# Fitting a nanobody to a histidine kinase

How do you cover a greasy helix and its neighbouring strands without stranding the polar groups among them? That is the problem posed by this site on an Actinomycetes histidine kinase.

Here is the target: MTVSARSALPEVDGALSADLVTVVGNLVDNAFDAVGAGASPAWVEVEVTAEGGDVLVTVRDSGPGIEPALAREVFAQGYTTKAEHHGLGLALIHLVCTRRGGAVSVDGSTFTARLPRSTAPAVAR

And our starting nanobody: QVQLQESGGGLVQAGGSLRLSCAASGSSSSISVAGWYRQAPGKQREFVAISIVEGELYAGSVKGRFTISRDNAKNTVYLQMNSLEPEDTAVYYCNVYIRGRVYWGQGTQVTVSA

Structure prediction before any mutation:
Amino acid sequence: MTVSARSALPEVDGALSADLVTVVGNLVDNAFDAVGAGASPAWVEVEVTAEGGDVLVTVRDSGPGIEPALAREVFAQGYTTKAEHHGLGLALIHLVCTRRGGAVSVDGSTFTARLPRSTAPAVAR
Amino acid sequence: QVQLQESGGGLVQAGGSLRLSCAASGSSSSISVAGWYRQAPGKQREFVAISIVEGELYAGSVKGRFTISRDNAKNTVYLQMNSLEPEDTAVYYCNVYIRGRVYWGQGTQVTVSA
Repeated sequence: MTVSARSALPEVDGALSADLVTVVGNLVDNAFDAVGAGASPAWVEVEVTAEGGDVLVTVRDSGPGIEPALAREVFAQGYTTKAEHHGLGLALIHLVCTRRGGAVSVDGSTFTARLPRSTAPAVAR
Repeated sequence: QVQLQESGGGLVQAGGSLRLSCAASGSSSSISVAGWYRQAPGKQREFVAISIVEGELYAGSVKGRFTISRDNAKNTVYLQMNSLEPEDTAVYYCNVYIRGRVYWGQGTQVTVSA
């Protein structure tokens, strides 16, 4: 199995860096599970970059991917199927990204997470 | 229960080298992601390096000087630190990601004297 990784990050605070490990760890574990299902050849690609005020994490794999009909459901809390239960990390990624004002999505076998470097949405007060 | 034991810190002169170790015990599952972070006095904790199964990511300030590695048979992650500078002085923390959970070490002090 081939794994490639690239990073072009500015300095980030400790909270963002911890969120990055959680997001990267969960996306990579999900990708390894997907390719471990017998895909050949097996590969995983990870990219972590800065885009404006955001950090962008992209993880692609050679696995079968997510059917479009399930793309929203795999991020929902309370998702209960046994195979998708192993993917509970996707719900955690969604939580981490959205609490920072970002997002996560999937298209086929490509997962993209956006983590704002600032967690303070415009709060009056 | 998973337990992390960090070692290898200490005092070193600028230009010197240190090797940090972080051993995970209490789990038969492999480490999926492992990382090293550091926190200098008065600063926020910053990412240093992340190891993914066959790939690595480094902070720009340490690229080319630091190397993260893993021994999955021993459930241990390492940070080889070369060409150390006083600005590398910090408490270094490891973390490991095992089966959907992140575990943190207690930290080890690295002090680089001029």

Every structure, and every verdict on binding, is computed rather than measured. Numbering runs sequentially along each chain, and residues are the binder's unless I assign them to the target. We compare each variant with the incumbent, the best design so far, beginning with one that has no reliable placement on the target.

## E54M/Y97L

The predicted binding call for E54M/Y97L is a loss. CDR2 gives up a charge and CDR3 an aromatic ring, but neither design docks convincingly, so contacts cannot tell us why.

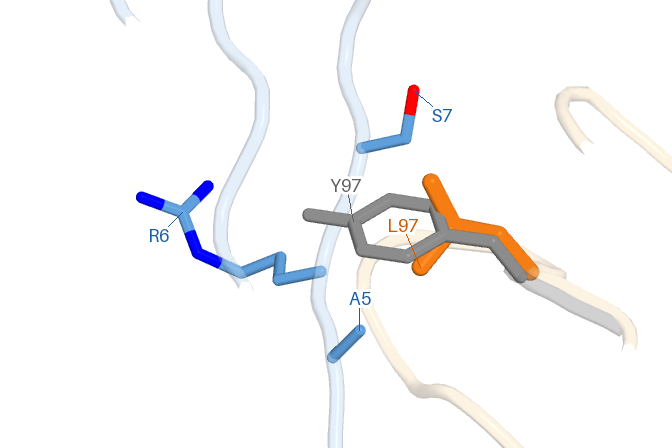
Y97L, with the old binder overlaid on the new pose, shows the old side chain gray, the new orange, and target Ala5, Arg6 and Ser7 blue. Dashes in these pictures mark polar contacts in a single prediction; the discussion ignores those that don't recur across predictions.

## S32R

For S32R, predicted binding is higher. A definite pose appears, with Arg32 in CDR1 forming a salt bridge to target Asp29 and leaning on target Phe32. Serine is probably too small to offer comparable packing. This becomes the incumbent.

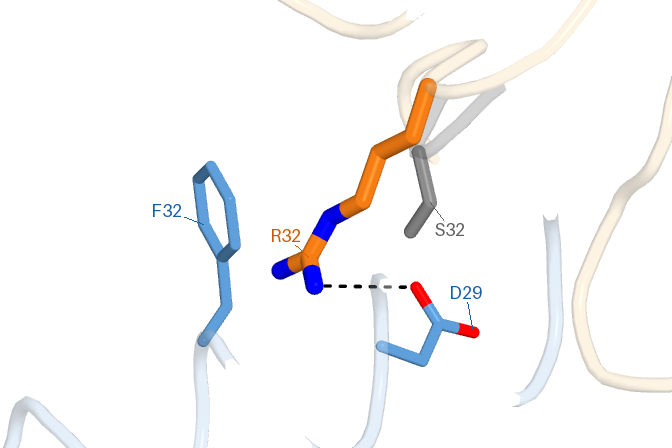
S32R beside target Asp29 and Phe32.

## E54F

The thing to know about E54F is that it weakens the modelled interaction. Glu54 rests against target Val3; with phenylalanine, the pose becomes uncertain. Perhaps the ring is too bulky here.

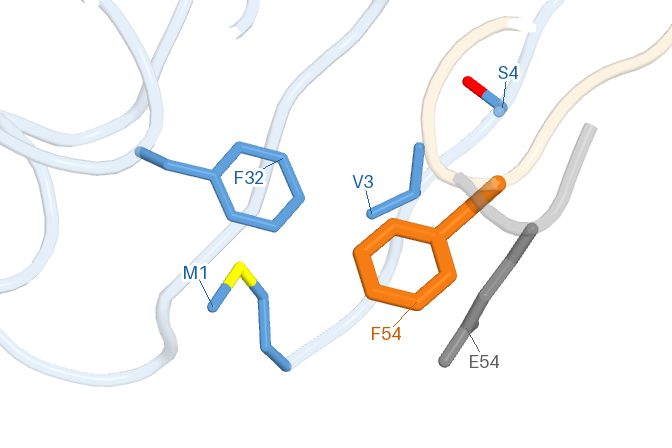
E54F overlaid on the earlier pose, near target Val3, Ser4 and Phe32.

## E54T

The computed call for E54T is essentially no change. The shorter threonine only grazes target Val3, Ser4 and Ala5, and nearby packing rearranges. Glutamate's contact seems dispensable, but the incumbent stays.

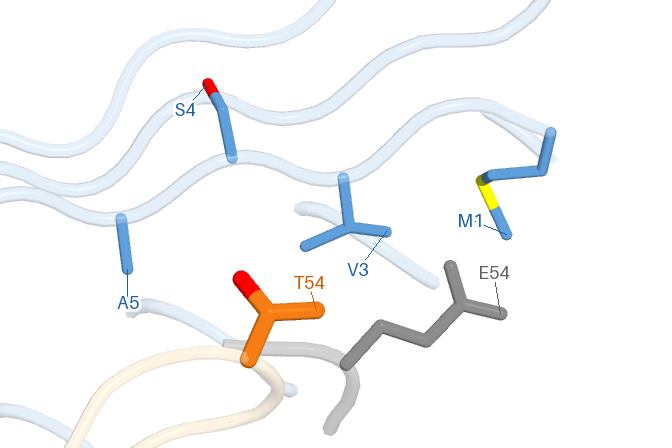
E54T beside target Val3, Ser4 and Ala5.

## R32I

For R32I, expected binding is steady. Isoleucine forfeits the salt bridge, keeps target Phe32 and adds target Val28. Nonpolar contact can apparently stand in for the charge pair.

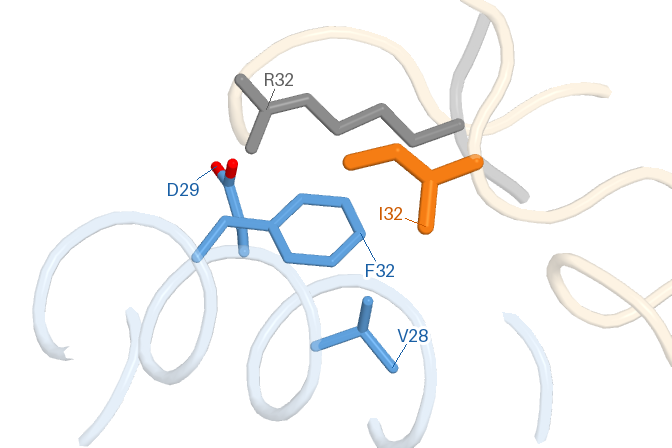
R32I with target Val28, Asp29 and Phe32.

## S30P

S30P leaves the predicted interaction much as it is. Neither serine nor proline makes lasting target contact from this CDR1 position, which may explain the tolerance.

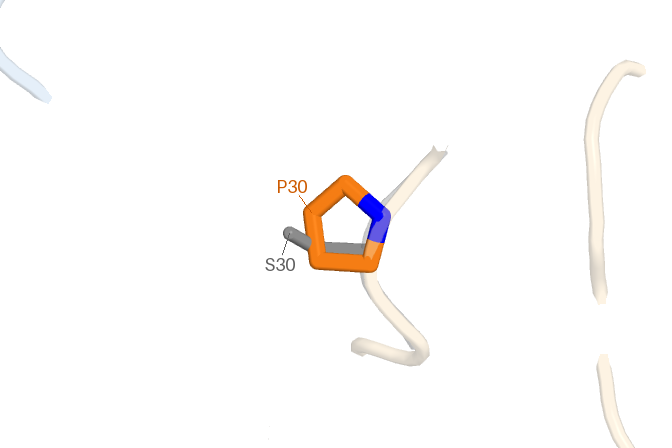
S30P, old binder overlaid on the new pose, with no target residue close enough to draw.

## L57H/Y97L

The modelled call for L57H/Y97L is about even. In CDR2, His57 loses leucine's contact with target Val48 but hydrogen-bonds to target Ser7. Leu97 lies against target Thr22 and Gly25, without tyrosine's hydrogen bonds to target Asn26 and Asp29. The swaps might offset each other, or both matter little.

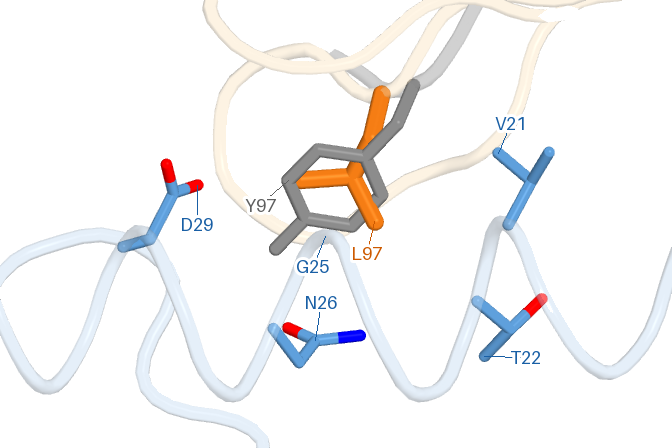
Y97L facing target Thr22, Gly25, Asn26 and Asp29.

## G55V/V102T

For G55V/V102T, predicted binding holds level. Gly55 merely brushes target Ala5, whereas Val55 covers target Ala5, Arg6 and Ser7. Position 102 in CDR3 meets target Thr22 either way. The pose moves, and Phe47, Ile52 and Val53 each shed packing, possibly cancelling any benefit.

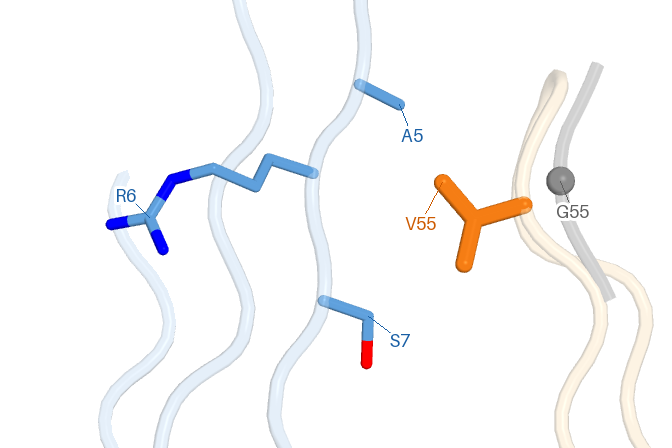
G55V, old binder overlaid on the new pose, beside target Ala5, Arg6 and Ser7.

## R32L

The thing to know about R32L is that it leaves the computed interaction roughly alone. The salt bridge goes and the binder resettles, but leucine still touches target Phe32. Arginine, isoleucine and leucine all share that contact, suggesting it matters more than charge. We keep arginine.

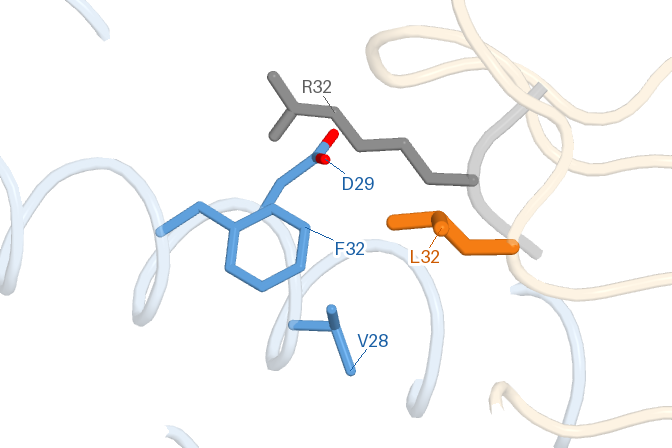
R32L near target Val28, Asp29 and Phe32.

## E54T/L57D

The predicted call for E54T/L57D is a large gain. Position 54 trades packing against target Val3 for a hydrogen bond to the backbone of target Ala5. Where Leu57 lies across the target's strands, Asp57 hydrogen-bonds to target Ser7 and the backbone of target Ala8 and Leu9. The binder shifts, and framework Tyr37 bonds to target Ser17.

A carboxylate is a good acceptor for a loop's exposed amides, a plausible reason for the gain. E54T alone is neutral, so Asp57 seems necessary, though the swaps may cooperate. Both carry forward.

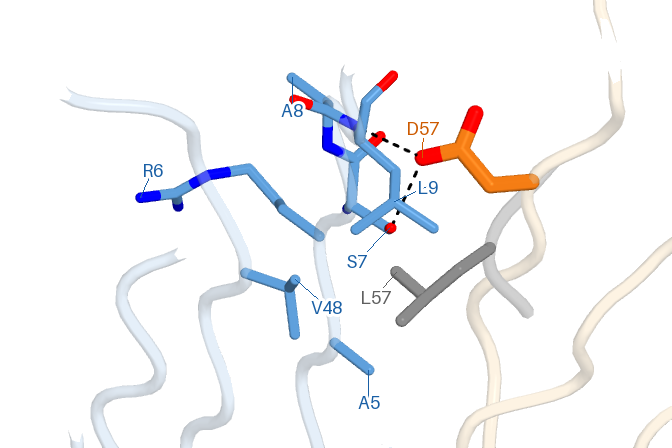
L57D alongside target Ser7, Ala8 and Leu9.

## Y97Q

For Y97Q, expected binding is far lower. Tyr97 spreads over target Thr22, Gly25, Asn26 and Asp29, hydrogen-bonding to the asparagine; with glutamine, no dependable pose remains. Glycine leaves a shallow patch on a helix, and leucine's tolerance in L57H/Y97L suggests this one wants nonpolar cover.

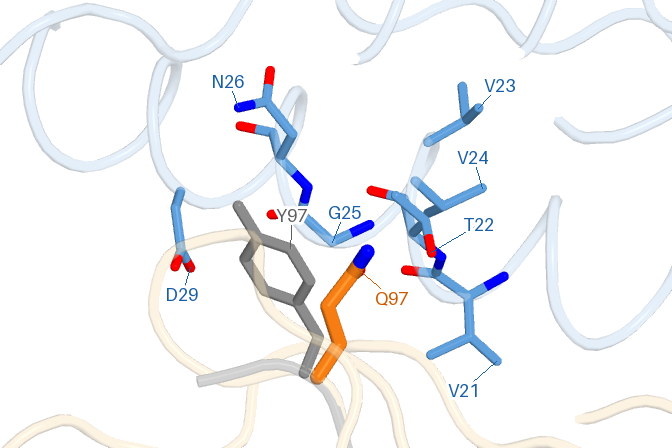
Y97Q overlaid on the earlier pose, facing target Thr22, Gly25, Asn26 and Asp29.

## E56F

E56F hardly alters the modelled interaction. Glutamate and phenylalanine both just skim target Ser7, so their very different chemistry probably goes unused.

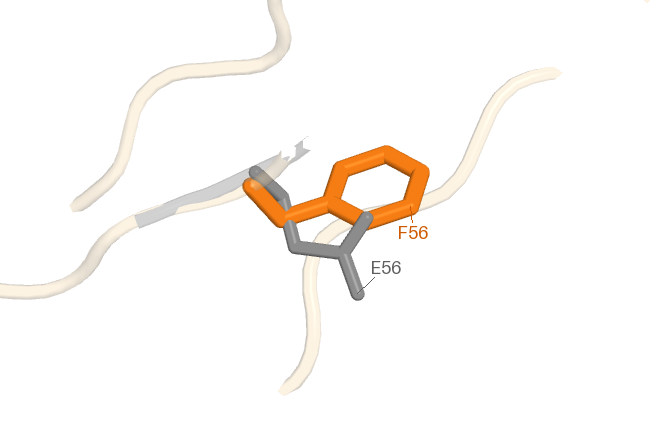
E56F, with no target residue near enough to draw.

## N95L

The computed call for N95L is a large loss. Asn95 in CDR3 sits against target Val21, and leucine adds target Ala18. However, hydrogen bonds disappear between Tyr37 and target Ser17, and between the Gly60 backbone and target Glu11. The extra bulk may disturb how the framework sits.

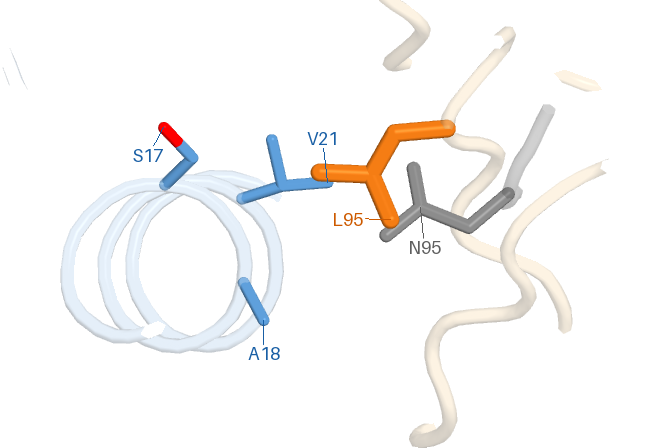
N95L beside target Ser17, Ala18 and Val21.

## G55V

For G55V, predicted binding is higher. Valine turns glycine's glancing touch into packing against target Ala5 and Arg6. Tyr37 also engages target Ser17 and Ala18 more fully, although Thr54 loses its hydrogen bond and Ile52 leaves target Val24. Why is the earlier G55V/V102T neutral? Either the second swap or the different incumbent could be responsible. Val55 carries forward.

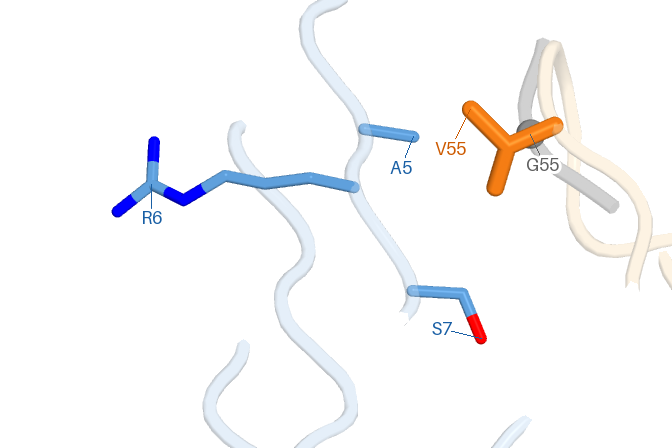
G55V with target Ala5, Arg6 and Ser7.

## V33F/I50V

The thing to know about V33F/I50V is that it sharply weakens the predicted interaction. Val33 nestles against target Val21, Val24 and Gly25, and Ile50 against target Val21; the variant cannot be placed reliably. Crowding by the ring, lost isoleucine packing, or both could be at work.

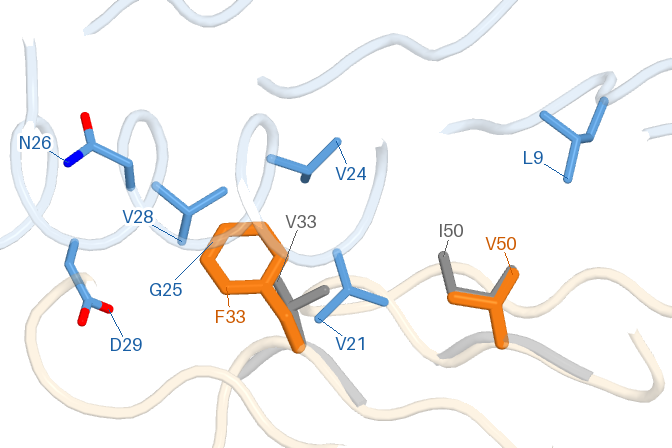
V33F/I50V overlaid on the earlier pose, around target Val21, Val24 and Gly25.

## V53G

The modelled call for V53G is a heavy loss. Val53 presses on target Val28; without its side chain, docking becomes uncertain. Glycine probably both opens a hydrophobic gap and loosens CDR2.

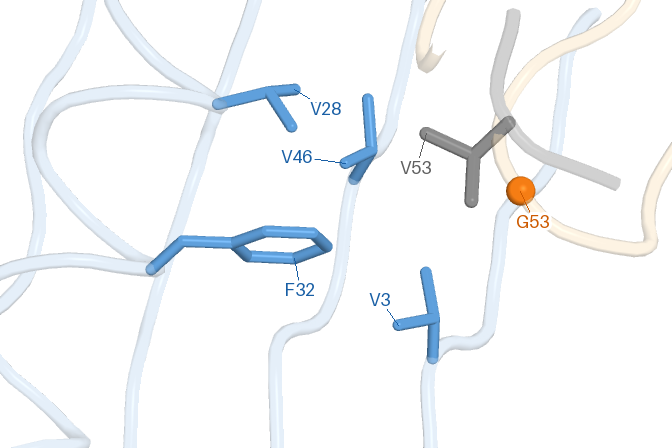
V53G among target Val3, Val28, Phe32 and Val46.

## N95V

For N95V, computed binding is lower. Valine scarcely reaches asparagine's partner, target Val21, and Tyr37 slips off target Ala18. Since both leucine and valine fare worse, asparagine's particular shape or polarity seems to matter.

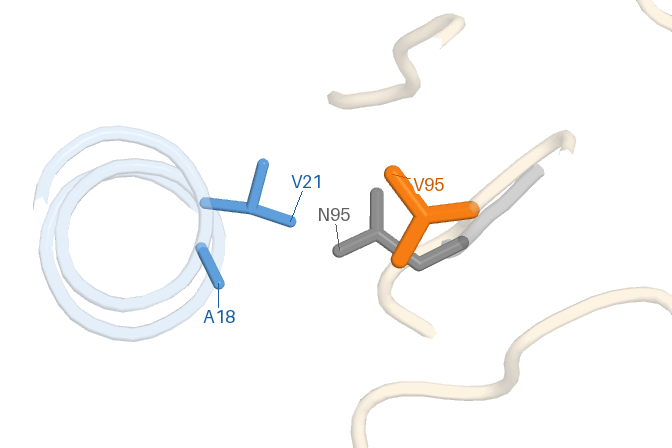
N95V near target Ala18 and Val21.

## V55E/Y97D

V55E/Y97D greatly weakens the expected interaction. Acids replace the valine on the target's strand and the tyrosine on its helix, and no trustworthy pose survives. Asp97 might repel target Asp29, but we cannot separate the swaps.

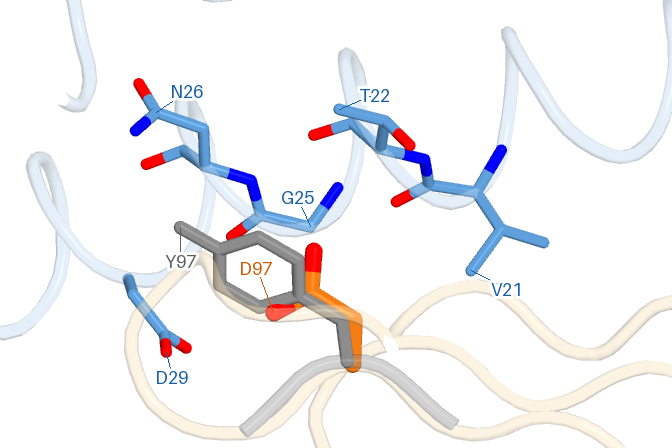
Y97D overlaid on the earlier pose, near target Gly25, Asn26 and Asp29.

## V53M

The predicted call for V53M is no real change. Methionine keeps valine's contact with target Val28 and extends to target Val3 and Phe32. Filling the nearest space apparently suffices, and the incumbent stays.

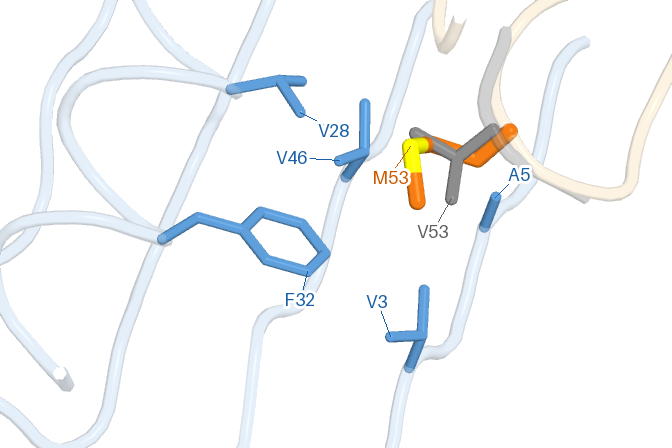
V53M among target Val3, Val28 and Phe32.

## S32R/E54T/G55V/L57D: what the target wants

Our best design, predicted to bind far better than the start, is: QVQLQESGGGLVQAGGSLRLSCAASGSSSSIRVAGWYRQAPGKQREFVAISIVTVEDYAGSVKGRFTISRDNAKNTVYLQMNSLEPEDTAVYYCNVYIRGRVYWGQGTQVTVSA

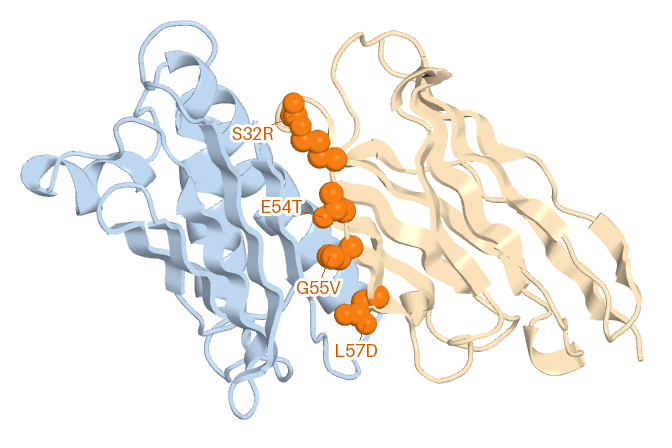
The whole final complex, target pale blue and binder pale orange, with side chains changed from the start as orange spheres.

Along the target's helix, the predictions favor closely fitted nonpolar cover. Position 32 needs enough side chain to reach target Phe32, with charge optional. Position 53 needs a hydrophobic group against target Val28. Keep Tyr97 over target Gly25, and Val33, Ile50 and the polar Asn95 around target Val21.

At the strand and loop, they favor Val55 for packing and Asp57, paired with Thr54, for hydrogen bonding to target Ser7 and the nearby backbone. The framework takes part too, through packing by Phe47 and Trp104 and hydrogen bonds from Tyr37 and Gly60.

Positions 30 and 56 look permissive. The predictions argue against glycine at 53, phenylalanine at 54, leucine or valine at 95, glutamine at 97, and the pairs E54M/Y97L, V33F/I50V and V55E/Y97D. They favor covering the helix without crowding it, and giving the loop a polar partner.